Student: The target is a DUF2239 domain-containing protein: MSDPSAKSCTAFAGQRLLLAGPLAKVALAVRRSTGVNETVLVFDDATGRIVDLDLRGSDAEILARIAQPPAIYAGRYRSRSEVPSDTTGTDEGQNQKPRGRPKLGVVAREVTLLPRQWEWLADQPGGASAALRRLVDDARKVANSHQQRRAAQEAAYQFMQAIAGDLPGYEEATRTLFADDRSSFENRIAAWPEDIRTYALRLAFGAGDNQGA

The starting design is a 74-residue minibinder: NNRFFNKMYQLIFHYYDKFEEELEESEADDDEAEEIREEILNEAAEEIRERFEKKGISEEDLEYFLKLLIEFLQ

Co-folded model of the target and the binder:
């Protein structure tokens, strides 16, 4: 769901993790923790990018601004960020309906393969149709895995570039990050402040039970 | 060199985003997707090489970033 108020975020005061949670909670907590000259940065847990917050006014005004769809100027996004649907909570999908008679799970389409490819598929457990579905599902899992790895690497990089650029070994750590070499990456950042190190590892490689549902 | 290398990473991300956007806008089939990939790869690689020539930075570092670009666009 694209509820901006529920976006998972982590706030840093200087090099120290302040709190993590839904953007709405983080924003209010950040406003309440003012009073020192520490810079507070809020990171989107999915992208590692800084979330630009306007904390002026009442709690209600802050929450209202957060609930608005993001504008095109939020970084390098395109103009496809206009979202009037956010105000209607209701999906039009329920009445747009599947046209005609909904089919039970599969859709037939014609495909052309080489004769030997058809022979091989027919010999597979479950026959050609089942084999093709397995192959498509396997290919999607591989593609999703690569996309997830790239997204995690970029997220960790965006966080590190924003907060760790002056830390020792930054350049070498970045190279090990993109080499997908967890062991070397951990070694390169071992001297970093603990909260930065822990969050970078979580973004890049995912820490175990952070994934609680 | 950190600022320059940070710029190279951002350039790779920029071209990856451009590749994804062109695929989405064109609704490309597999052959068209490969043509878009090759065009983006060539454009990105040329810009990376050009920036490295201006800086006089090592061939080893250039090779690193070109390999990374290729991996991202796969």
């Amino acid at each position: 769901m694209s509820d901006p108020s529920a976006k998972s975020c982590t706030a840093f005061a200087g090099q120290r993790l302040l709190l993590a949670g839904p953007l709405a909670k983080v924003a209010l907590a950040v406003r309440r923790s003012t009073g020192v000259n520490e810079t507070v940065l809020v990171f989107d847990d999915a992208t590692g990018r800084i979330v630009d917050l306007d904390l002026r006014g009442s709690d209600a005004e802050i929450l209202a601004r957060i609930a608005q769809p993001p504008a095109i100027y939020a970084g390098r996004y395109r103009s496809r960020s206009e979202v009037p649907s956010d105000t209607t909570g209701t999906d039009e999908g329920q009445n747009q309906k599947p046209r005609g008679r909904p089919k039970l799970g599969v859709v037939a389409r014609e495909v052309t393969l080489l004769p030997r490819q058809w022979e091989w598929l027919a010999d597979q457990p479950g026959g050609a149709s089942a084999a093709l579905r397995r192959l498509v599902d396997d290919a999607r899992k591989v593609a999703n895995s690569h996309q997830q790895r790239r997204a995690a690497q970029e997220a960790a990089y965006q966080f590190m570039q924003a907060i760790a650029g002056d830390l020792p070994g930054y350049e070498e750590a970045t190279r090990t990050l993109f080499a997908d070499d967890r062991s070397s990456f951990e070694n390169r950042i071992a001297a970093w402040p603990e909260d930065i190190r822990t969050y970078a590892l979580r973004l890049a490689f995912g820490a175990g039970d952070n994934q609680g549902a | 060199n950190n600022r320059f290398f940070n710029k190279m990473y951002q350039l790779i991300f920029h071209y990856y985003d451009k590749f994804e956007e062109e695929l989405e806008e064109s609704e490309a089939d597999d052959d068209e997707a490969e043509e878009i990939r090759e065009e983006i790869l060539n454009e990105a690689a040329e810009e990376i090489r050009e920036r490295f020539e201006k800086k006089g930075i090592s061939e080893e570092d250039l090779e690193y970033f070109l390999k990374l670009l290729i991996e991202f666009l796969q």

How does it sit on the target?

Tutor: All structures and binding outcomes here are computed predictions, not measurements. The binder uses its first and third helices. On helix 1, N2 and F5 rest against target Y170 and E171, respectively, while N6 hydrogen-bonds to target Y157 and Y170. Binder Y9 and F13 both lie against target Y157 and F178, and D17 forms a salt bridge with target R76. On helix 3, D61 and Y64 meet target R175, L68 and F72 lean on target F178, and F72 also reaches target R150.

Student: If we swap in Q10E, does the binder hold onto the target any differently?

Tutor: Yes, it is predicted to hold on better. Binder Q10, on helix 1, only grazes target Y157, Q158 and Q161, whereas E10 hydrogen-bonds to Q158. Glutamate has a similar reach but is a stronger hydrogen-bond acceptor, which may explain the gain. This mutant becomes the current lead.

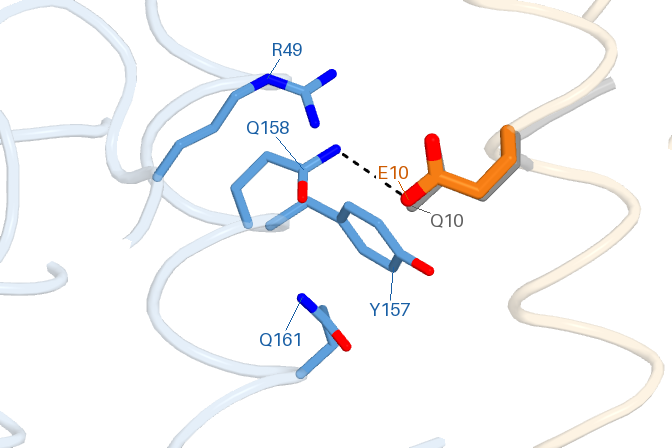
Q10E, with the old side chain in gray, the new one in orange, and target R49, Y157, Q158 and Q161 in blue. Throughout, dashed lines are the polar contacts of just the one model drawn; the discussion ignores those that don't recur across predictions.

Student: Would you classify Y9E as affinity-enhancing, affinity-reducing or neutral?

Tutor: Strongly affinity-reducing, by prediction. The binder's tyrosine covers target Y157, T174 and F178. The mutant cannot be placed reliably on the target, so its contacts are unknown, but burying a negative charge against this largely aromatic patch is probably costly. Y9 stays.

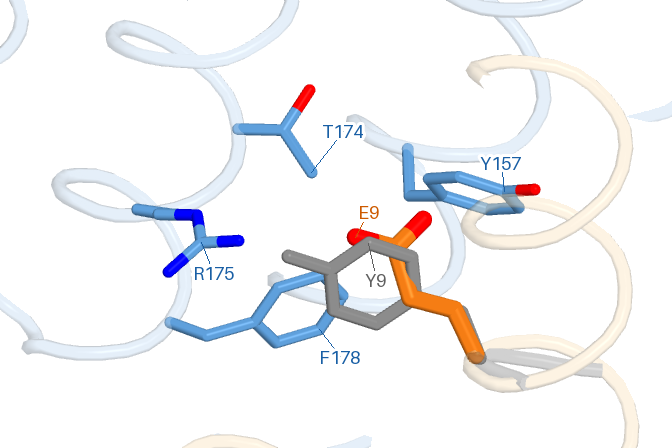
Y9E laid onto the earlier design's pose, with target Y157, T174, R175 and F178.

Student: After Y16D, how well does the binder bind?

Tutor: About as well as the current lead, the prediction says. Y16, on helix 1, lies against target R150, while the short aspartate finds no lasting partner. That ring contact seems dispensable, but the mutation is not kept.

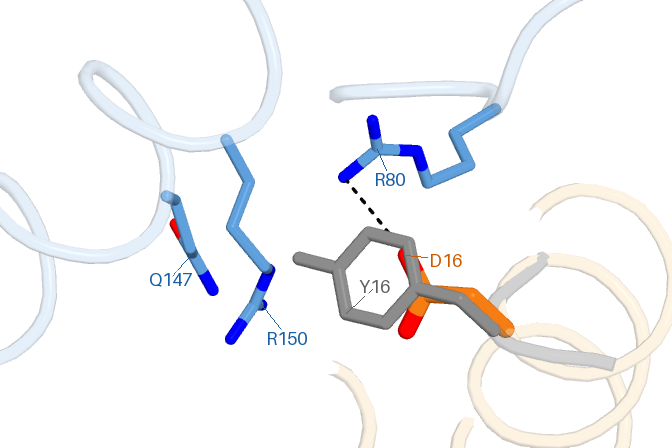
Y16D, with target R80, Q147 and R150.

Student: Would the Y9N mutant outcompete the current lead?

Tutor: Plausibly not; they are predicted to be evenly matched. Binder N9 still touches target Y157 and F178 but loses T174, while binder F5 gains contacts with target Y170, T174 and R175. Since a small neutral residue is tolerated, the trouble with glutamate is probably its charge more than the missing ring. The lead keeps Y9.

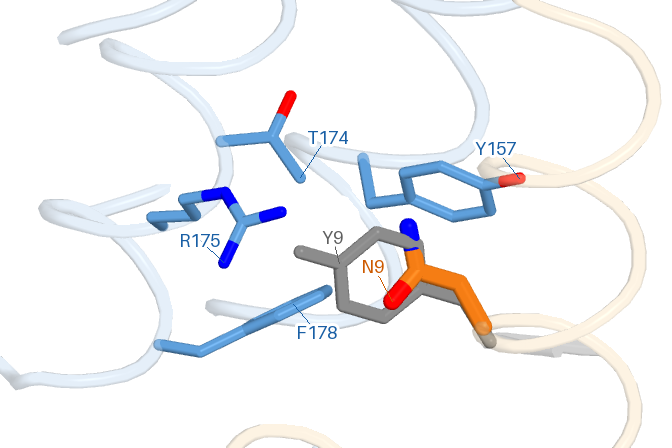
Y9N, with target Y157, T174, R175 and F178.

Student: Does swapping in H14Q change the binder's hold?

Tutor: Not really; the modelled hold is much as before. Although this position is on helix 1, neither histidine nor glutamine steadily engages the target. H14 stays.

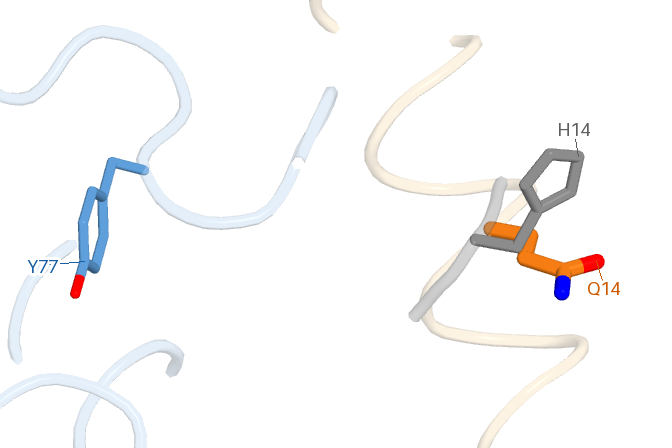
H14Q, with target Y77.

Student: How would you classify I70V?

Tutor: Neutral for predicted affinity. The mutation trims one carbon from a helix 3 side chain that has no stable contact with the target in either form. Elsewhere, binder N6 stops nestling against target Y170, at no evident cost. I70 is retained.

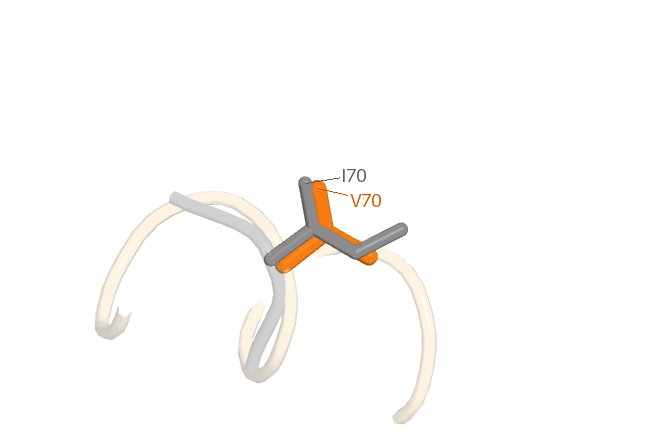
I70V, with no target residue close enough to be drawn.

Student: How well does the binder bind after N2I?

Tutor: It is expected to bind about as well as before. Near the start of helix 1, isoleucine rests against target Y170 just as asparagine does, so a greasier side chain seems to add little. Binder N6 loses its snug fit against Y170, and binder D61 is no longer near the like charge of target E171. The lead is unchanged.

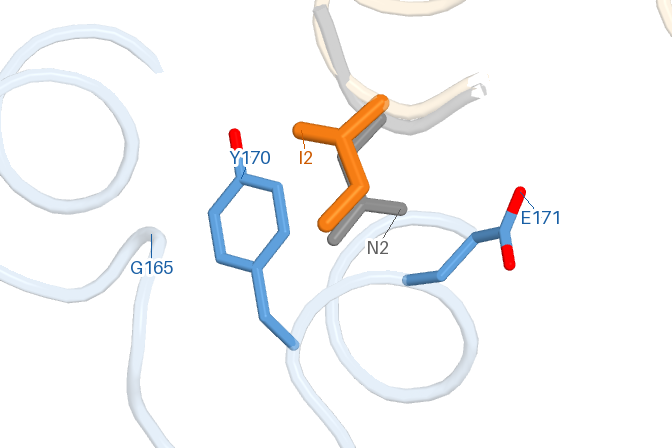
N2I, with target G165, Y170 and E171.

Student: Would Q74R outcompete the current lead?

Tutor: Plausibly not; the predictions put them level. The binder's terminal glutamine has no steady partner, and arginine brings a positive charge near target R149 and R150. That could be repulsive, but a chain end may be mobile enough to tolerate it. Q74 stays.

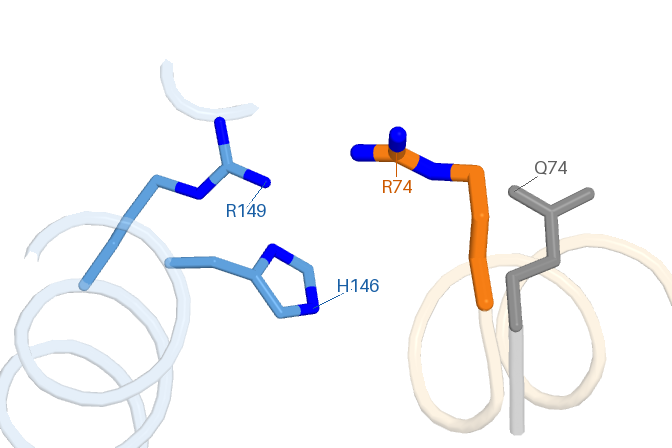
Q74R, with target H146 and R149.

Student: If we swap in Y16R, is the hold any different?

Tutor: Yes, the modelled binder holds on better. The tyrosine's contact with target R150 gives way to a salt bridge from R16 to target E154, and binder E71 gains a salt bridge with R150. Aspartate at position 16 makes little difference, so the benefit probably comes from arginine's reach and positive charge. The current lead now carries Q10E and Y16R.

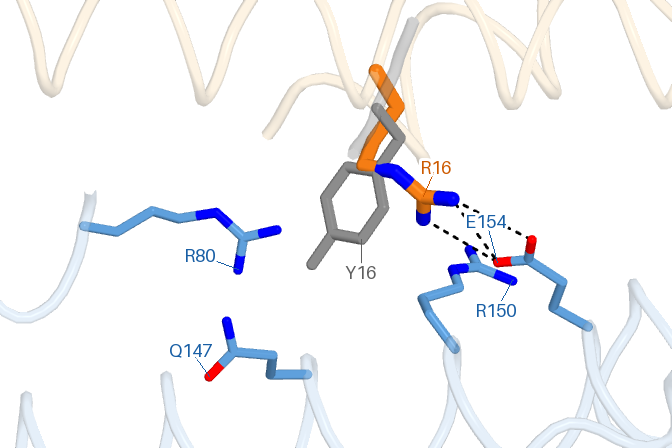
Y16R, with target R80, Q147, R150 and E154.

Student: Is E24W affinity-enhancing, affinity-reducing or neutral?

Tutor: Neutral, as computed. Binder E24, far along helix 1, touches target R80, whereas tryptophan settles against nothing on the target despite its size. The R80 contact appears to matter little, and the mutation is dropped.

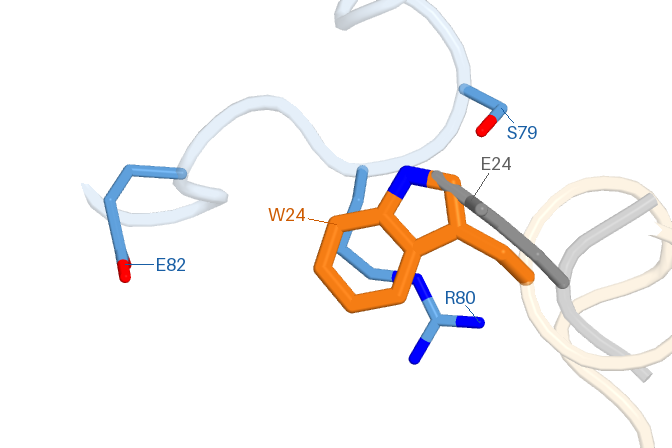
E24W, with target S79, R80 and E82.

Student: After D29G, how well does it bind?

Tutor: Probably about as well as before, going by the prediction. Glycine removes a charge and loosens the backbone, but this binder loop position has no persistent contact with the target either way. D29 stays.

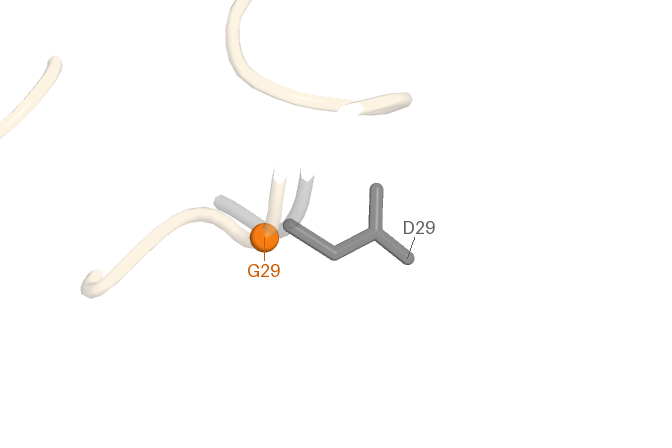
D29G, with no target residue near enough to be shown.

Student: Would the E27G mutant win out over the current lead?

Tutor: Plausibly not; their computed binding is similar. This is another loop position where neither residue engages the target, so there is no evident interaction to lose. The lead keeps E27.

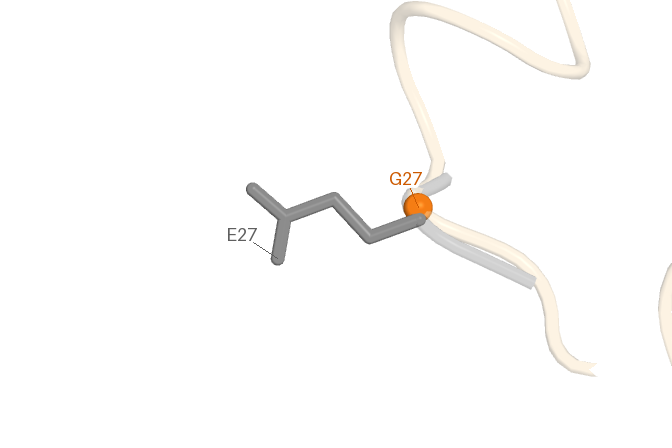
E27G, with no target residue within drawing range.

Student: Does the binder hold on any differently with Y64W?

Tutor: Not really; the predicted hold is about the same. On helix 3, tyrosine lies along target R175. Tryptophan keeps that contact and extends to target F178 and A179, while binder Y9 gains a hydrogen bond to target T174. The contacts alone don't explain why this brings no benefit. Y64 stays.

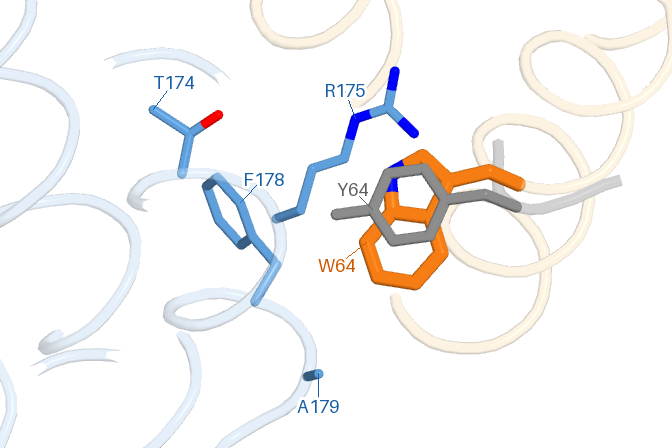
Y64W, with target T174, R175, F178 and A179.

Student: Which class does N6W fall into?

Tutor: Affinity-reducing, according to the prediction. Binder N6 hydrogen-bonds to target Y157 and Y170, including a backbone-mediated bond with Y157. Tryptophan presses against target Y157 and Q161 but makes none of those bonds. Binder E71 also trades its salt bridge with target R150 for a backbone hydrogen bond. A bulky ring seems a poor substitute for a small amide between these tyrosines, and N6 is kept.

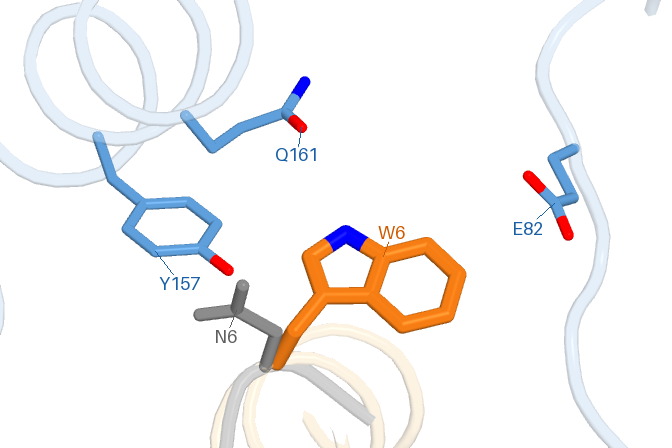
N6W, with the old binder laid onto the new pose and target E82, Y157 and Q161 drawn.

Student: After E71Y, how well does the binder bind?

Tutor: Better than the current lead, by prediction. This helix 3 position gives up its salt bridge with target R150, but tyrosine lies against R150 and Q153 and hydrogen-bonds to Q153. A flat ring with a polar tip may suit these long side chains better than charge alone. The mutation is carried forward.

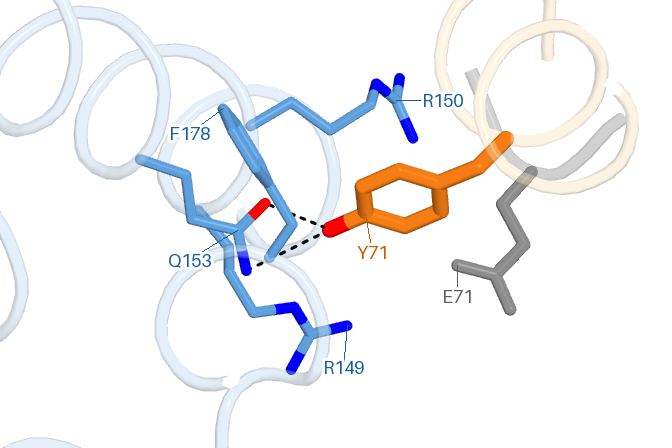
E71Y, with target R149, R150, Q153 and F178.

Student: Which design comes out best overall?

Tutor: The one combining Q10E, Y16R and E71Y: NNRFFNKMYELIFHYRDKFEEELEESEADDDEAEEIREEILNEAAEEIRERFEKKGISEEDLEYFLKLLIYFLQ

It is predicted to bind far better than the starting design, with a confidently modelled interface. In that complex, binder E10 also forms a salt bridge with target R49, and binder E20 with target R78.

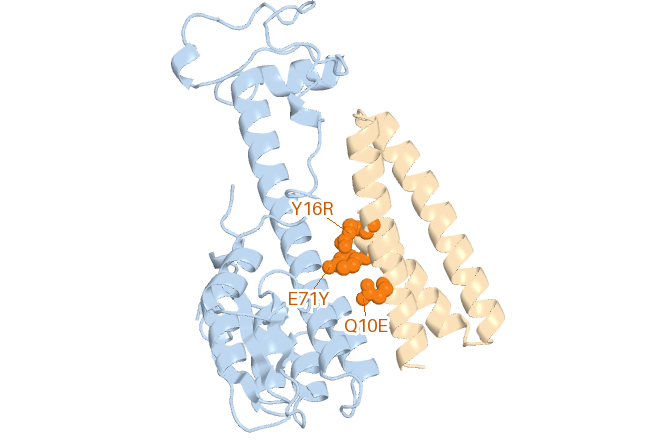
The whole final complex, with the target pale blue, the binder pale orange, and the side chains changed by Q10E, Y16R and E71Y as orange spheres.

Student: So what does this target want from a binder?

Tutor: The predictions favor aromatic and hydrophobic side chains at binder positions 9, 13, 68 and 72, covering the patch around target Y157 and F178, although position 9 also tolerates asparagine. Around that core they favor matched polar partners: a small amide at 6 for target Y157 and Y170, glutamate at 10 for target Q158 and R49, arginine at 16 for target E154, and tyrosine at 71 for target R150 and Q153. Binder D61 and an aromatic residue at 64 engage target R175.

They show little to gain from the mutations tried in the loops or at positions without steady target contact. They argue against a bulky ring that displaces the hydrogen bonds at position 6 and, above all, against a negative charge at position 9.